# Side-chain changes in a minibinder against an S-adenosyl methyltransferase

The target was an S-adenosyl methyltransferase from Streptosporangiaceae, possibly a single domain of it: MNPASIGGGFNASIPNAARMYDYFLGGKDNLPVDREAGERVLKFVPEIPIGIRENRAFLARAIRFLTDQGVRQFLDIGAGLPTQDNVHQVAARYAPGSRTVYVDNDPQVLVHARALLQQSPEVLVAQGDVRRPDEIMSNEAIRAHLDFDQPIAVLLLAILHFVPDSDDPAGIVARIRAALPRGSHVAISHVAVDDRPQVAPEVERVYDNASAQFVSRMSEEIAPLFDGLELAEPGMVNLHQWRPDTRVTEPALGRARNYFLCGVGKIV

The starting design was a minibinder of 82 residues: MTAEEEENERVDRIIDGLLEVFGEQEPELADAYREIIAEAKAQARREGLTAEEKARALVAKLEKYPAFREAALVVLGVRPRR

Backbone model:
Amino acid sequence: MNPASIGGGFNASIPNAARMYDYFLGGKDNLPVDREAGERVLKFVPEIPIGIRENRAFLARAIRFLTDQGVRQFLDIGAGLPTQDNVHQVAARYAPGSRTVYVDNDPQVLVHARALLQQSPEVLVAQGDVRRPDEIMSNEAIRAHLDFDQPIAVLLLAILHFVPDSDDPAGIVARIRAALPRGSHVAISHVAVDDRPQVAPEVERVYDNASAQFVSRMSEEIAPLFDGLELAEPGMVNLHQWRPDTRVTEPALGRARNYFLCGVGKIV
Amino acid sequence: MTAEEEENERVDRIIDGLLEVFGEQEPELADAYREIIAEAKAQARREGLTAEEKARALVAKLEKYPAFREAALVVLGVRPRR
Repeated sequence: MNPASIGGGFNASIPNAARMYDYFLGGKDNLPVDREAGERVLKFVPEIPIGIRENRAFLARAIRFLTDQGVRQFLDIGAGLPTQDNVHQVAARYAPGSRTVYVDNDPQVLVHARALLQQSPEVLVAQGDVRRPDEIMSNEAIRAHLDFDQPIAVLLLAILHFVPDSDDPAGIVARIRAALPRGSHVAISHVAVDDRPQVAPEVERVYDNASAQFVSRMSEEIAPLFDGLELAEPGMVNLHQWRPDTRVTEPALGRARNYFLCGVGKIV
Repeated sequence: MTAEEEENERVDRIIDGLLEVFGEQEPELADAYREIIAEAKAQARREGLTAEEKARALVAKLEKYPAFREAALVVLGVRPRR
């Protein structure tokens, strides 16, 4: 595999998956081409902005749970463009001194993450491709920053739906598990199309013209991603059902209620 | 800190991140990129440019370096004037 070309990753004429996600969050790090593609997706799945906000809320609850379990080290794979309440900021709220690595393959994400997130010794930003998990887990800078003899939480949030079946997403998770010590955790969130599988081809078609393909999956195709993990209660559930904070539970989620599945699993 | 000062610091950090990425991948051009960045910052100080105007000034100086220019356009959100 050749290293990614710097010039090839900054094409302003092609919709970019990270910038589209930023658009759905209401961020400012997106271009007209991303907004146009995003609006085509929203025509079919208007619940996405609420679903993505719920995914960020899940991240915060998962990190709180993980720090309560004694985890002080976080590896965020597919980190995306910086937002409010990034992993290291949430972790520091509950466990000051926690160490975080952000990994992304998108060079625009790397520029922004290094500029905006790597501002203290506790944070490292590294280039890596989730489809090459052994390269991430053996990366020299990552292994110098994190202690692989102590528990690590690997976060795979809203990223595996960009991994085609031919790249074996369950096998990717298995290789990550194999590289981690006992007591480590893997947190996963993944778009589930169970409610309206008929719109999946339309969404995929928009992403066919973007920087990354989107792969629609049913819950039965997502469940194997958790194989080999001891799932924290309540198991693999929709985002709002995963250890909800009673103050922030929104009763009017509509279709966003079922848009993502998630879970947090321990390596025993 | 004011909103404009915060945006100016954000833009400067993004420019520095861009230099870091391109300086590692194209080390033979790193001095040229640093000089162009310094020139854009000097122009911004002389003319009292906003953060957005500084970003635009940088992009304008990069016509000889199309890969760096396109990256700057993308990460800084600069649109060419008509």

The site combined the target's N-terminal region (Ile6, Phe10, Ala12), a nearby stretch (Lys28, Asp29, Leu31) and a helix bearing Gln108, Val111, His112 and Ala115. Binder helices 1 and 4 lay across this largely nonpolar surface. All structures and binding effects were computed, and none of these binders was ever made or assayed. Each variant was compared with the parent sequence, the best design up to that point.

## Helices 1 and 4 across the site

The first variant was I14Q+Q25L+A71I, at positions that had touched target His112, Ile6 and Phe10, respectively. It was predicted to bind much more weakly. No reliable bound arrangement emerged, so contacts could not explain the loss.

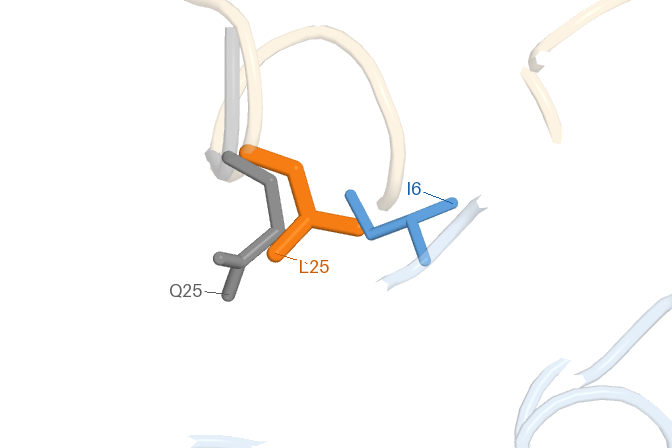
Q25L near target Ile6, with the variant laid onto the earlier pose (old side chain gray, new orange, target blue). In every panel, a dashed line is a polar contact in that particular model; the text counts only contacts that most of the models share.

E7A+R10E replaced binder Glu7, salt-bridged to target Lys28, and binder Arg10, which paired with target Asp29 while lying near the like-charged Lys28. The modelled interaction got weaker. Ala7 made no steady contact, and Glu10 rested on target Leu116. Losing both salt bridges probably outweighed any relief of repulsion.

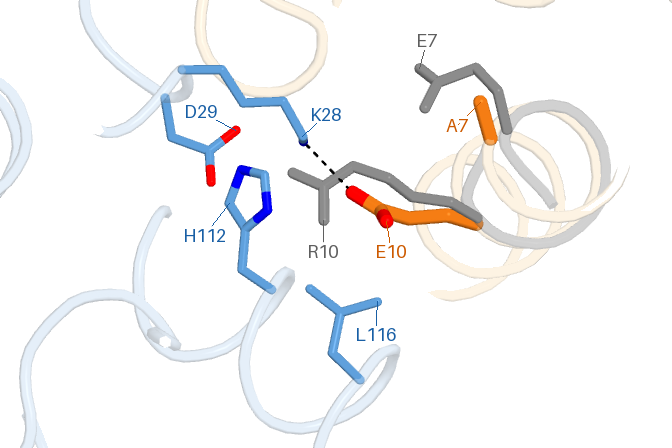
R10E and E7A with target Lys28, Asp29, His112 and Leu116.

In G17A+L18I+E70L, the original Gly17 had grazed target Val111, Leu18 had rested against it, and Glu70 had touched target Phe10 while hydrogen-bonding to the Ala12 backbone. The combination was predicted to be harmful. Ala17 reached target Val111 and Ala115, and both other positions kept their nonpolar contacts. However, hydrogen bonds to target Ala12 and His112 disappeared, as did binder Ile14's contact with His112, which may account for the loss.

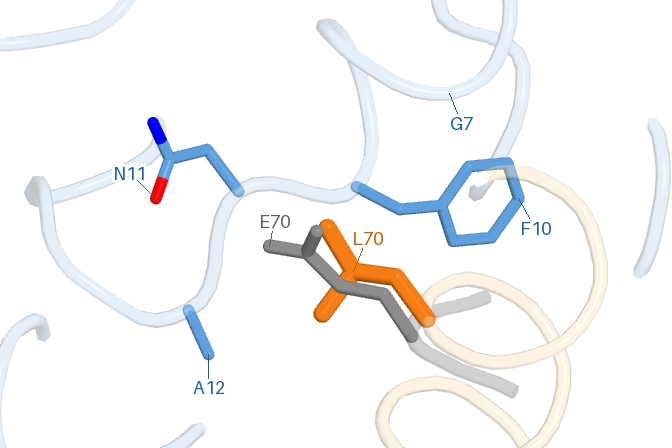
E70L with target Gly7, Phe10, Asn11 and Ala12.

I14L+Q25N altered the residues lying against target His112 and Ile6. It was predicted to bind more tightly and became the parent sequence. Both contacts persisted, while binder Glu20 gained target Arg114 and binder Val21 gained target Leu110. Helix 1 may have settled more favorably, although helix 4 lost contact with target Gln108 and a hydrogen bond to His112.

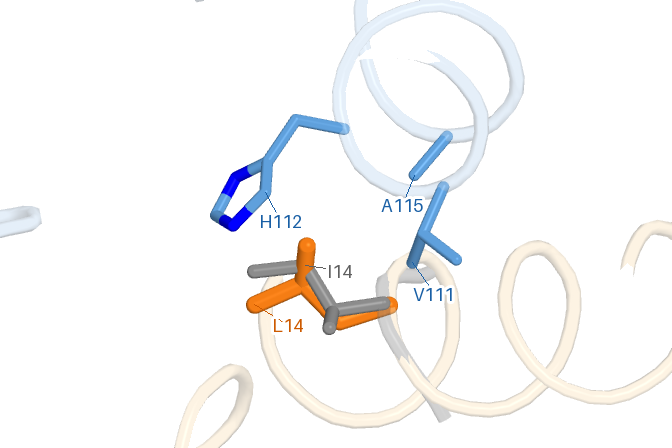
I14L with target Val111, His112 and Ala115.

## Around target Val111 and Phe10

Binder Leu14, Leu18 and Glu20, which met target His112, Val111 and Arg114, were replaced in L14M+L18F+E20K. This was predicted to diminish binding greatly, and the binder could not be placed with confidence. Crowding by Phe18 or repulsion between Lys20 and target Arg114 remained conjectures.

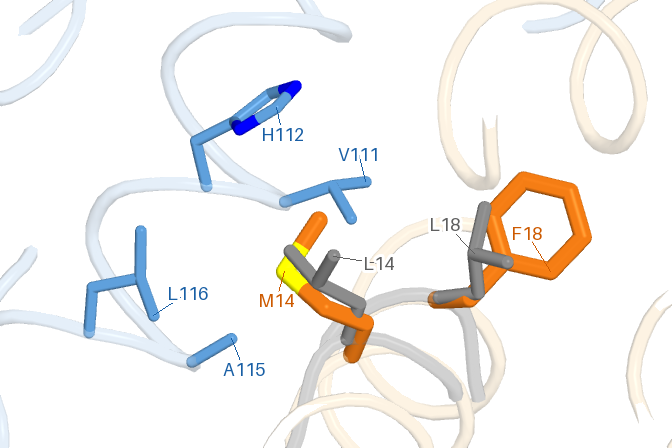
L14M and L18F with target Val111, His112, Ala115 and Leu116.

L14I+V75I restored isoleucine beside target His112 and enlarged binder Val75, which had touched target Phe10, Val111 and His112. Predicted binding was weaker. Ile75 kept those partners, but Ile14 now met target Ala115, and the binder lost Arg10's salt bridge and Glu70's contact with target Phe10. The altered shapes may have shifted both helices.

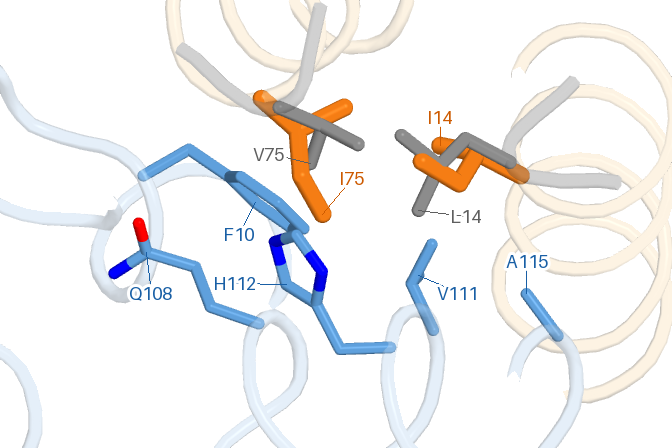
V75I and L14I with target Phe10, Gln108, Val111, His112 and Ala115.

G17A+A71G added a methyl group where Gly17 had skimmed target Val111 and Ala115, and removed one that had touched target Phe10. The modelled interaction got stronger, and both changes were kept. Ala17 sat against target Val111 and Ala115, Gly71 only brushed Phe10, and binder Arg13 hydrogen-bonded to the Ala115 backbone, though Arg10 lost its salt bridge. Alanine plausibly filled a small gap, but its earlier appearance in a weaker variant suggested that accompanying changes mattered.

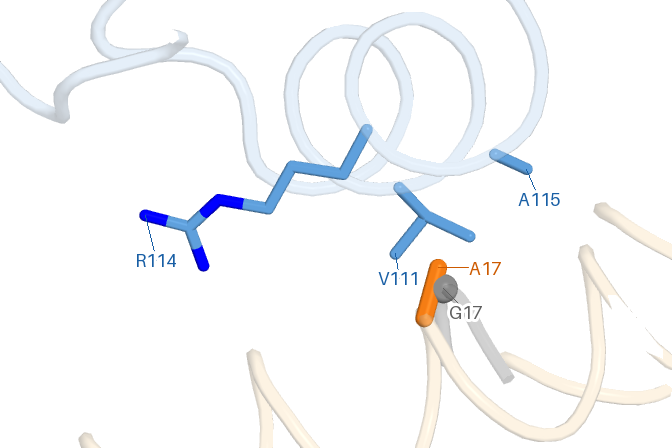
G17A with target Val111, Arg114 and Ala115.

Next came N25S+E70V, where Asn25 now lay just within reach of target Gln127 and Glu70 met target Phe10 and the Ala12 backbone. The pair was predicted to diminish binding. Ser25 had no steady partner, and Val70 retained Phe10 without the hydrogen bond. Binder Val21 also parted from target Leu110 and Arg114, which may have contributed.

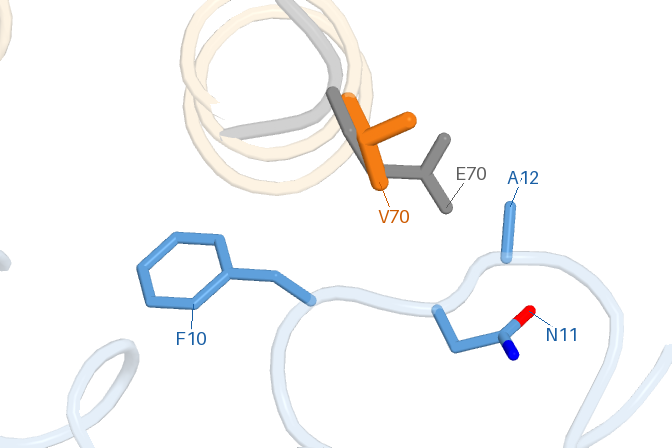
E70V with target Phe10, Asn11 and Ala12.

L18E+V75T+R79K changed Leu18, on target Val111; Val75, on target Phe10, Val111 and His112; and loop residue Arg79, which grazed target Leu31 and Pro32. The modelled interaction got far weaker. Glu18 and Thr75 touched only Val111, and Lys79 had no lasting contact. Pressing charged and polar groups against a nonpolar side chain probably carried a heavy desolvation cost.

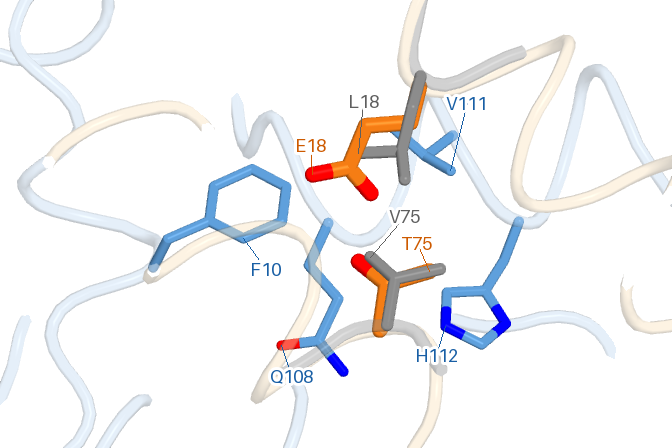
V75T and L18E with target Phe10, Gln108, Val111 and His112.

V21A+E70Y shortened the valine lying against target Leu110, Val111 and Arg114, and replaced the glutamate beside target Phe10 and Ala12. It was predicted to be very harmful. Ala21 scarcely reached Val111, Tyr70 scarcely reached Phe10, and binder Glu20 and Glu24 both lost target Arg114. Alanine was likely too small to hold this part of helix 1 in place, though tyrosine may have shared the blame.

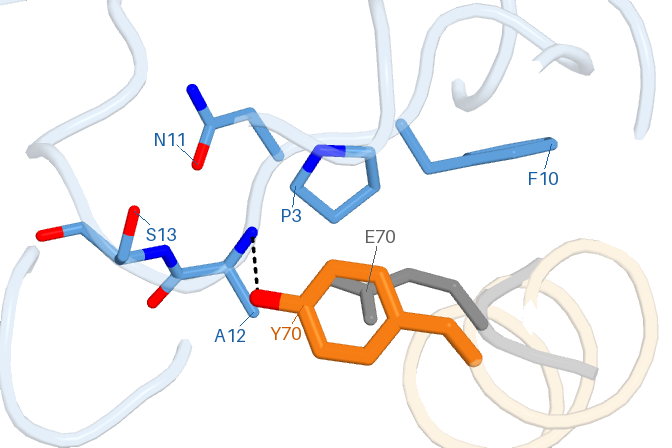
E70Y with target Pro3, Phe10, Asn11, Ala12 and Ser13.

In R13L+L14N, both original residues had touched target Ala115, with Arg13 bonding to its backbone and Leu14 also meeting target His112. Much weaker binding was predicted. Leu13 stayed against Ala115 without the hydrogen bond, and Asn14 made only glancing contacts, suggesting that both polar anchoring and nonpolar packing had suffered.

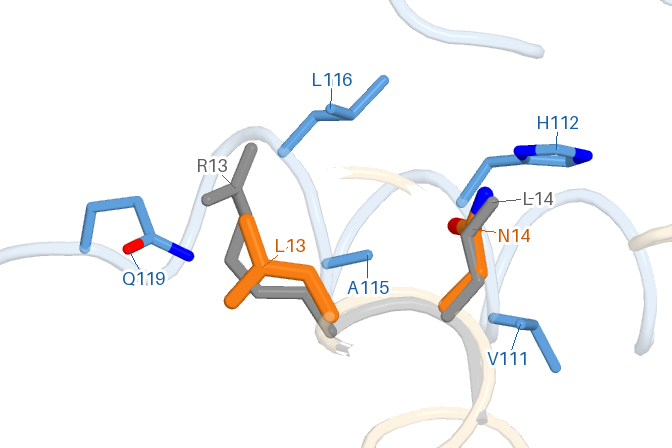
L14N and R13L with target Val111, His112, Ala115, Leu116 and Gln119.

## Outside the contact surface

G23I+A51G changed a helix 1 residue and a loop residue, neither in steady contact with the target. It was predicted to be helpful and became the parent sequence. The new residues also stayed clear of the target, although binder Asn25 gained a hydrogen bond to target Gln127. Replacing a helical glycine might have steadied helix 1, but direct contacts offered no explanation.

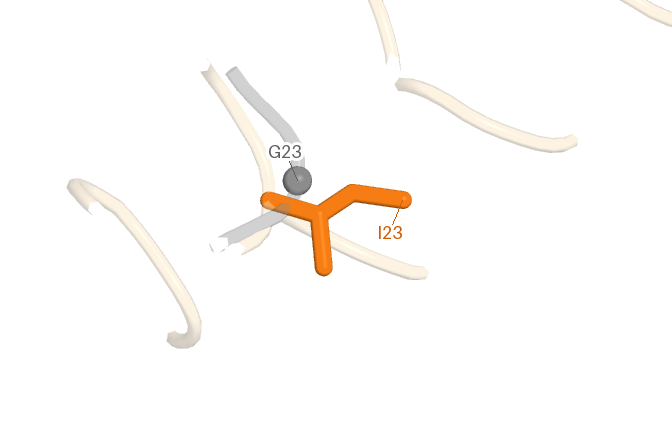
G23I, with no target residue close enough to be drawn.

## From target Ile6 to Arg114

F22V+N25M+G71F involved Phe22, which had touched target Ile6 and Phe10; Asn25, which had met target Ile6 and Gln127; and Gly71, barely within reach of Phe10. It was predicted to boost binding, and all three changes were carried forward. Val22 kept Ile6, Met25 touched target Ile6 and Pro107, and Phe71 spanned target Ile6, Phe10, Pro107, Gln108 and Val111. Binder Glu26 gained a hydrogen bond to the Ile6 backbone, while Glu70 lost its bond to target Ala12. Shrinking residue 22 may have made room for a better-placed ring from helix 4.

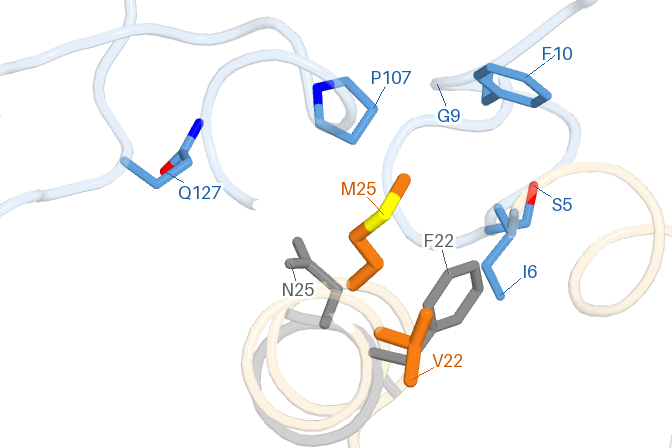
N25M and F22V with target Ser5, Ile6, Gly9, Phe10, Pro107 and Gln127.

V21M+F68W enlarged Val21, which met target Pro107, Leu110, Val111 and Arg114, and Phe68, which met target Ile6. The variant was predicted to bind more weakly. Trp68 kept Ile6, but binder Val22 lost it, and binder Ala17, Glu20 and Met21 were all out of contact with Arg114. The extra bulk possibly pushed helix 1 outward.

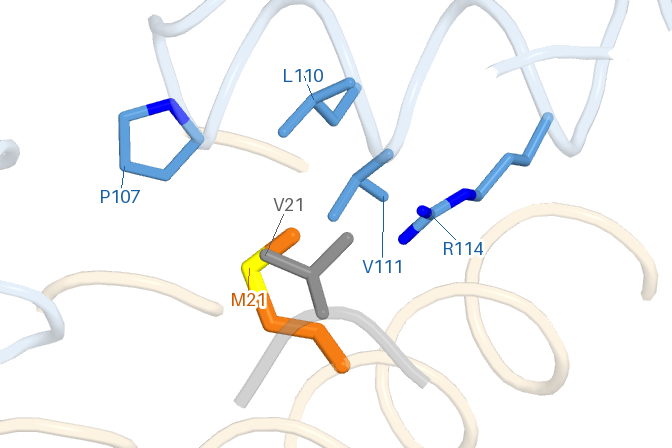
V21M with target Pro107, Leu110, Val111 and Arg114.

E20L+V21T replaced the same valine together with Glu20, a salt-bridge partner of target Arg114. The pair was predicted to be harmless, with no clear gain, and the parent sequence was retained. Leu20 lay against Arg114, and Thr21 hydrogen-bonded to it while touching target Pro107 and Val111. That bond may have offset the lost salt bridge.

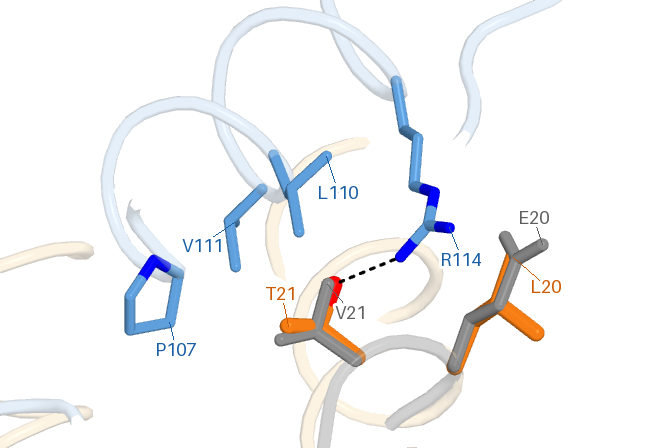
V21T and E20L with target Pro107, Leu110, Val111 and Arg114.

E70K+V75E reversed the charge beside target Phe10 and Ala12 and introduced one where Val75 had touched target Val111. The modelled interaction weakened. Lys70 only grazed Phe10, while Glu75 left Val111 for target Gln108 and a hydrogen bond to His112. Binder Leu18 also lost Val111, so the new polar contact apparently did not repay the lost packing.

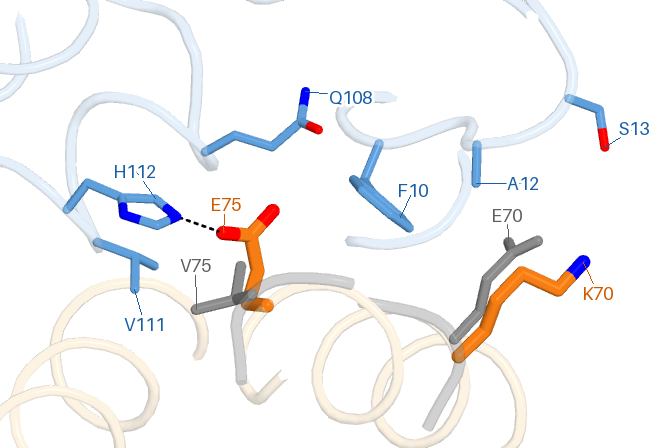
V75E and E70K with target Phe10, Ala12, Ser13, Gln108, Val111 and His112.

## The interface as a whole

The best design carried I14L+G17A+F22V+G23I+Q25M+A51G+A71F. Its interface was modelled with confidence, and it was predicted to bind far more tightly than the starting design.

Its sequence was: MTAEEEENERVDRLIDALLEVVIEMEPELADAYREIIAEAKAQARREGLTGEEKARALVAKLEKYPAFREFALVVLGVRPRR

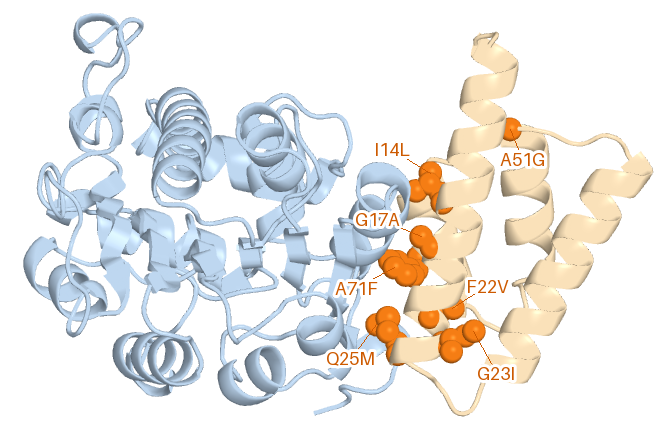
The final complex, with the target pale blue, the binder pale orange and side chains that differ from the start as orange spheres.

The predictions favored a binder that covered target Ile6, Phe10, Pro107, Val111 and Ala115 with closely fitted nonpolar side chains. On binder helix 1, this meant leucines at 14 and 18, alanine at 17, a valine-sized residue at 21 and methionine at 25. On helix 4, it meant valines at 74 and 75 and phenylalanine at 71, accompanied by the smaller Val22 on helix 1. At the rim, the favored binder offered Arg13 and Glu26 to the target backbone and Glu20 and Glu24 to target Arg114, although Glu20 was replaceable alongside V21T. Every variant that replaced binder Glu70 was predicted to bind more weakly.

The predictions disfavored polar or charged residues at binder positions 14, 18 and 75, either alanine or methionine at 21, and extra bulk at 18, 68 or 75. Because the changes always came in groups, these preferences were inferred from combinations and may not hold for each change alone.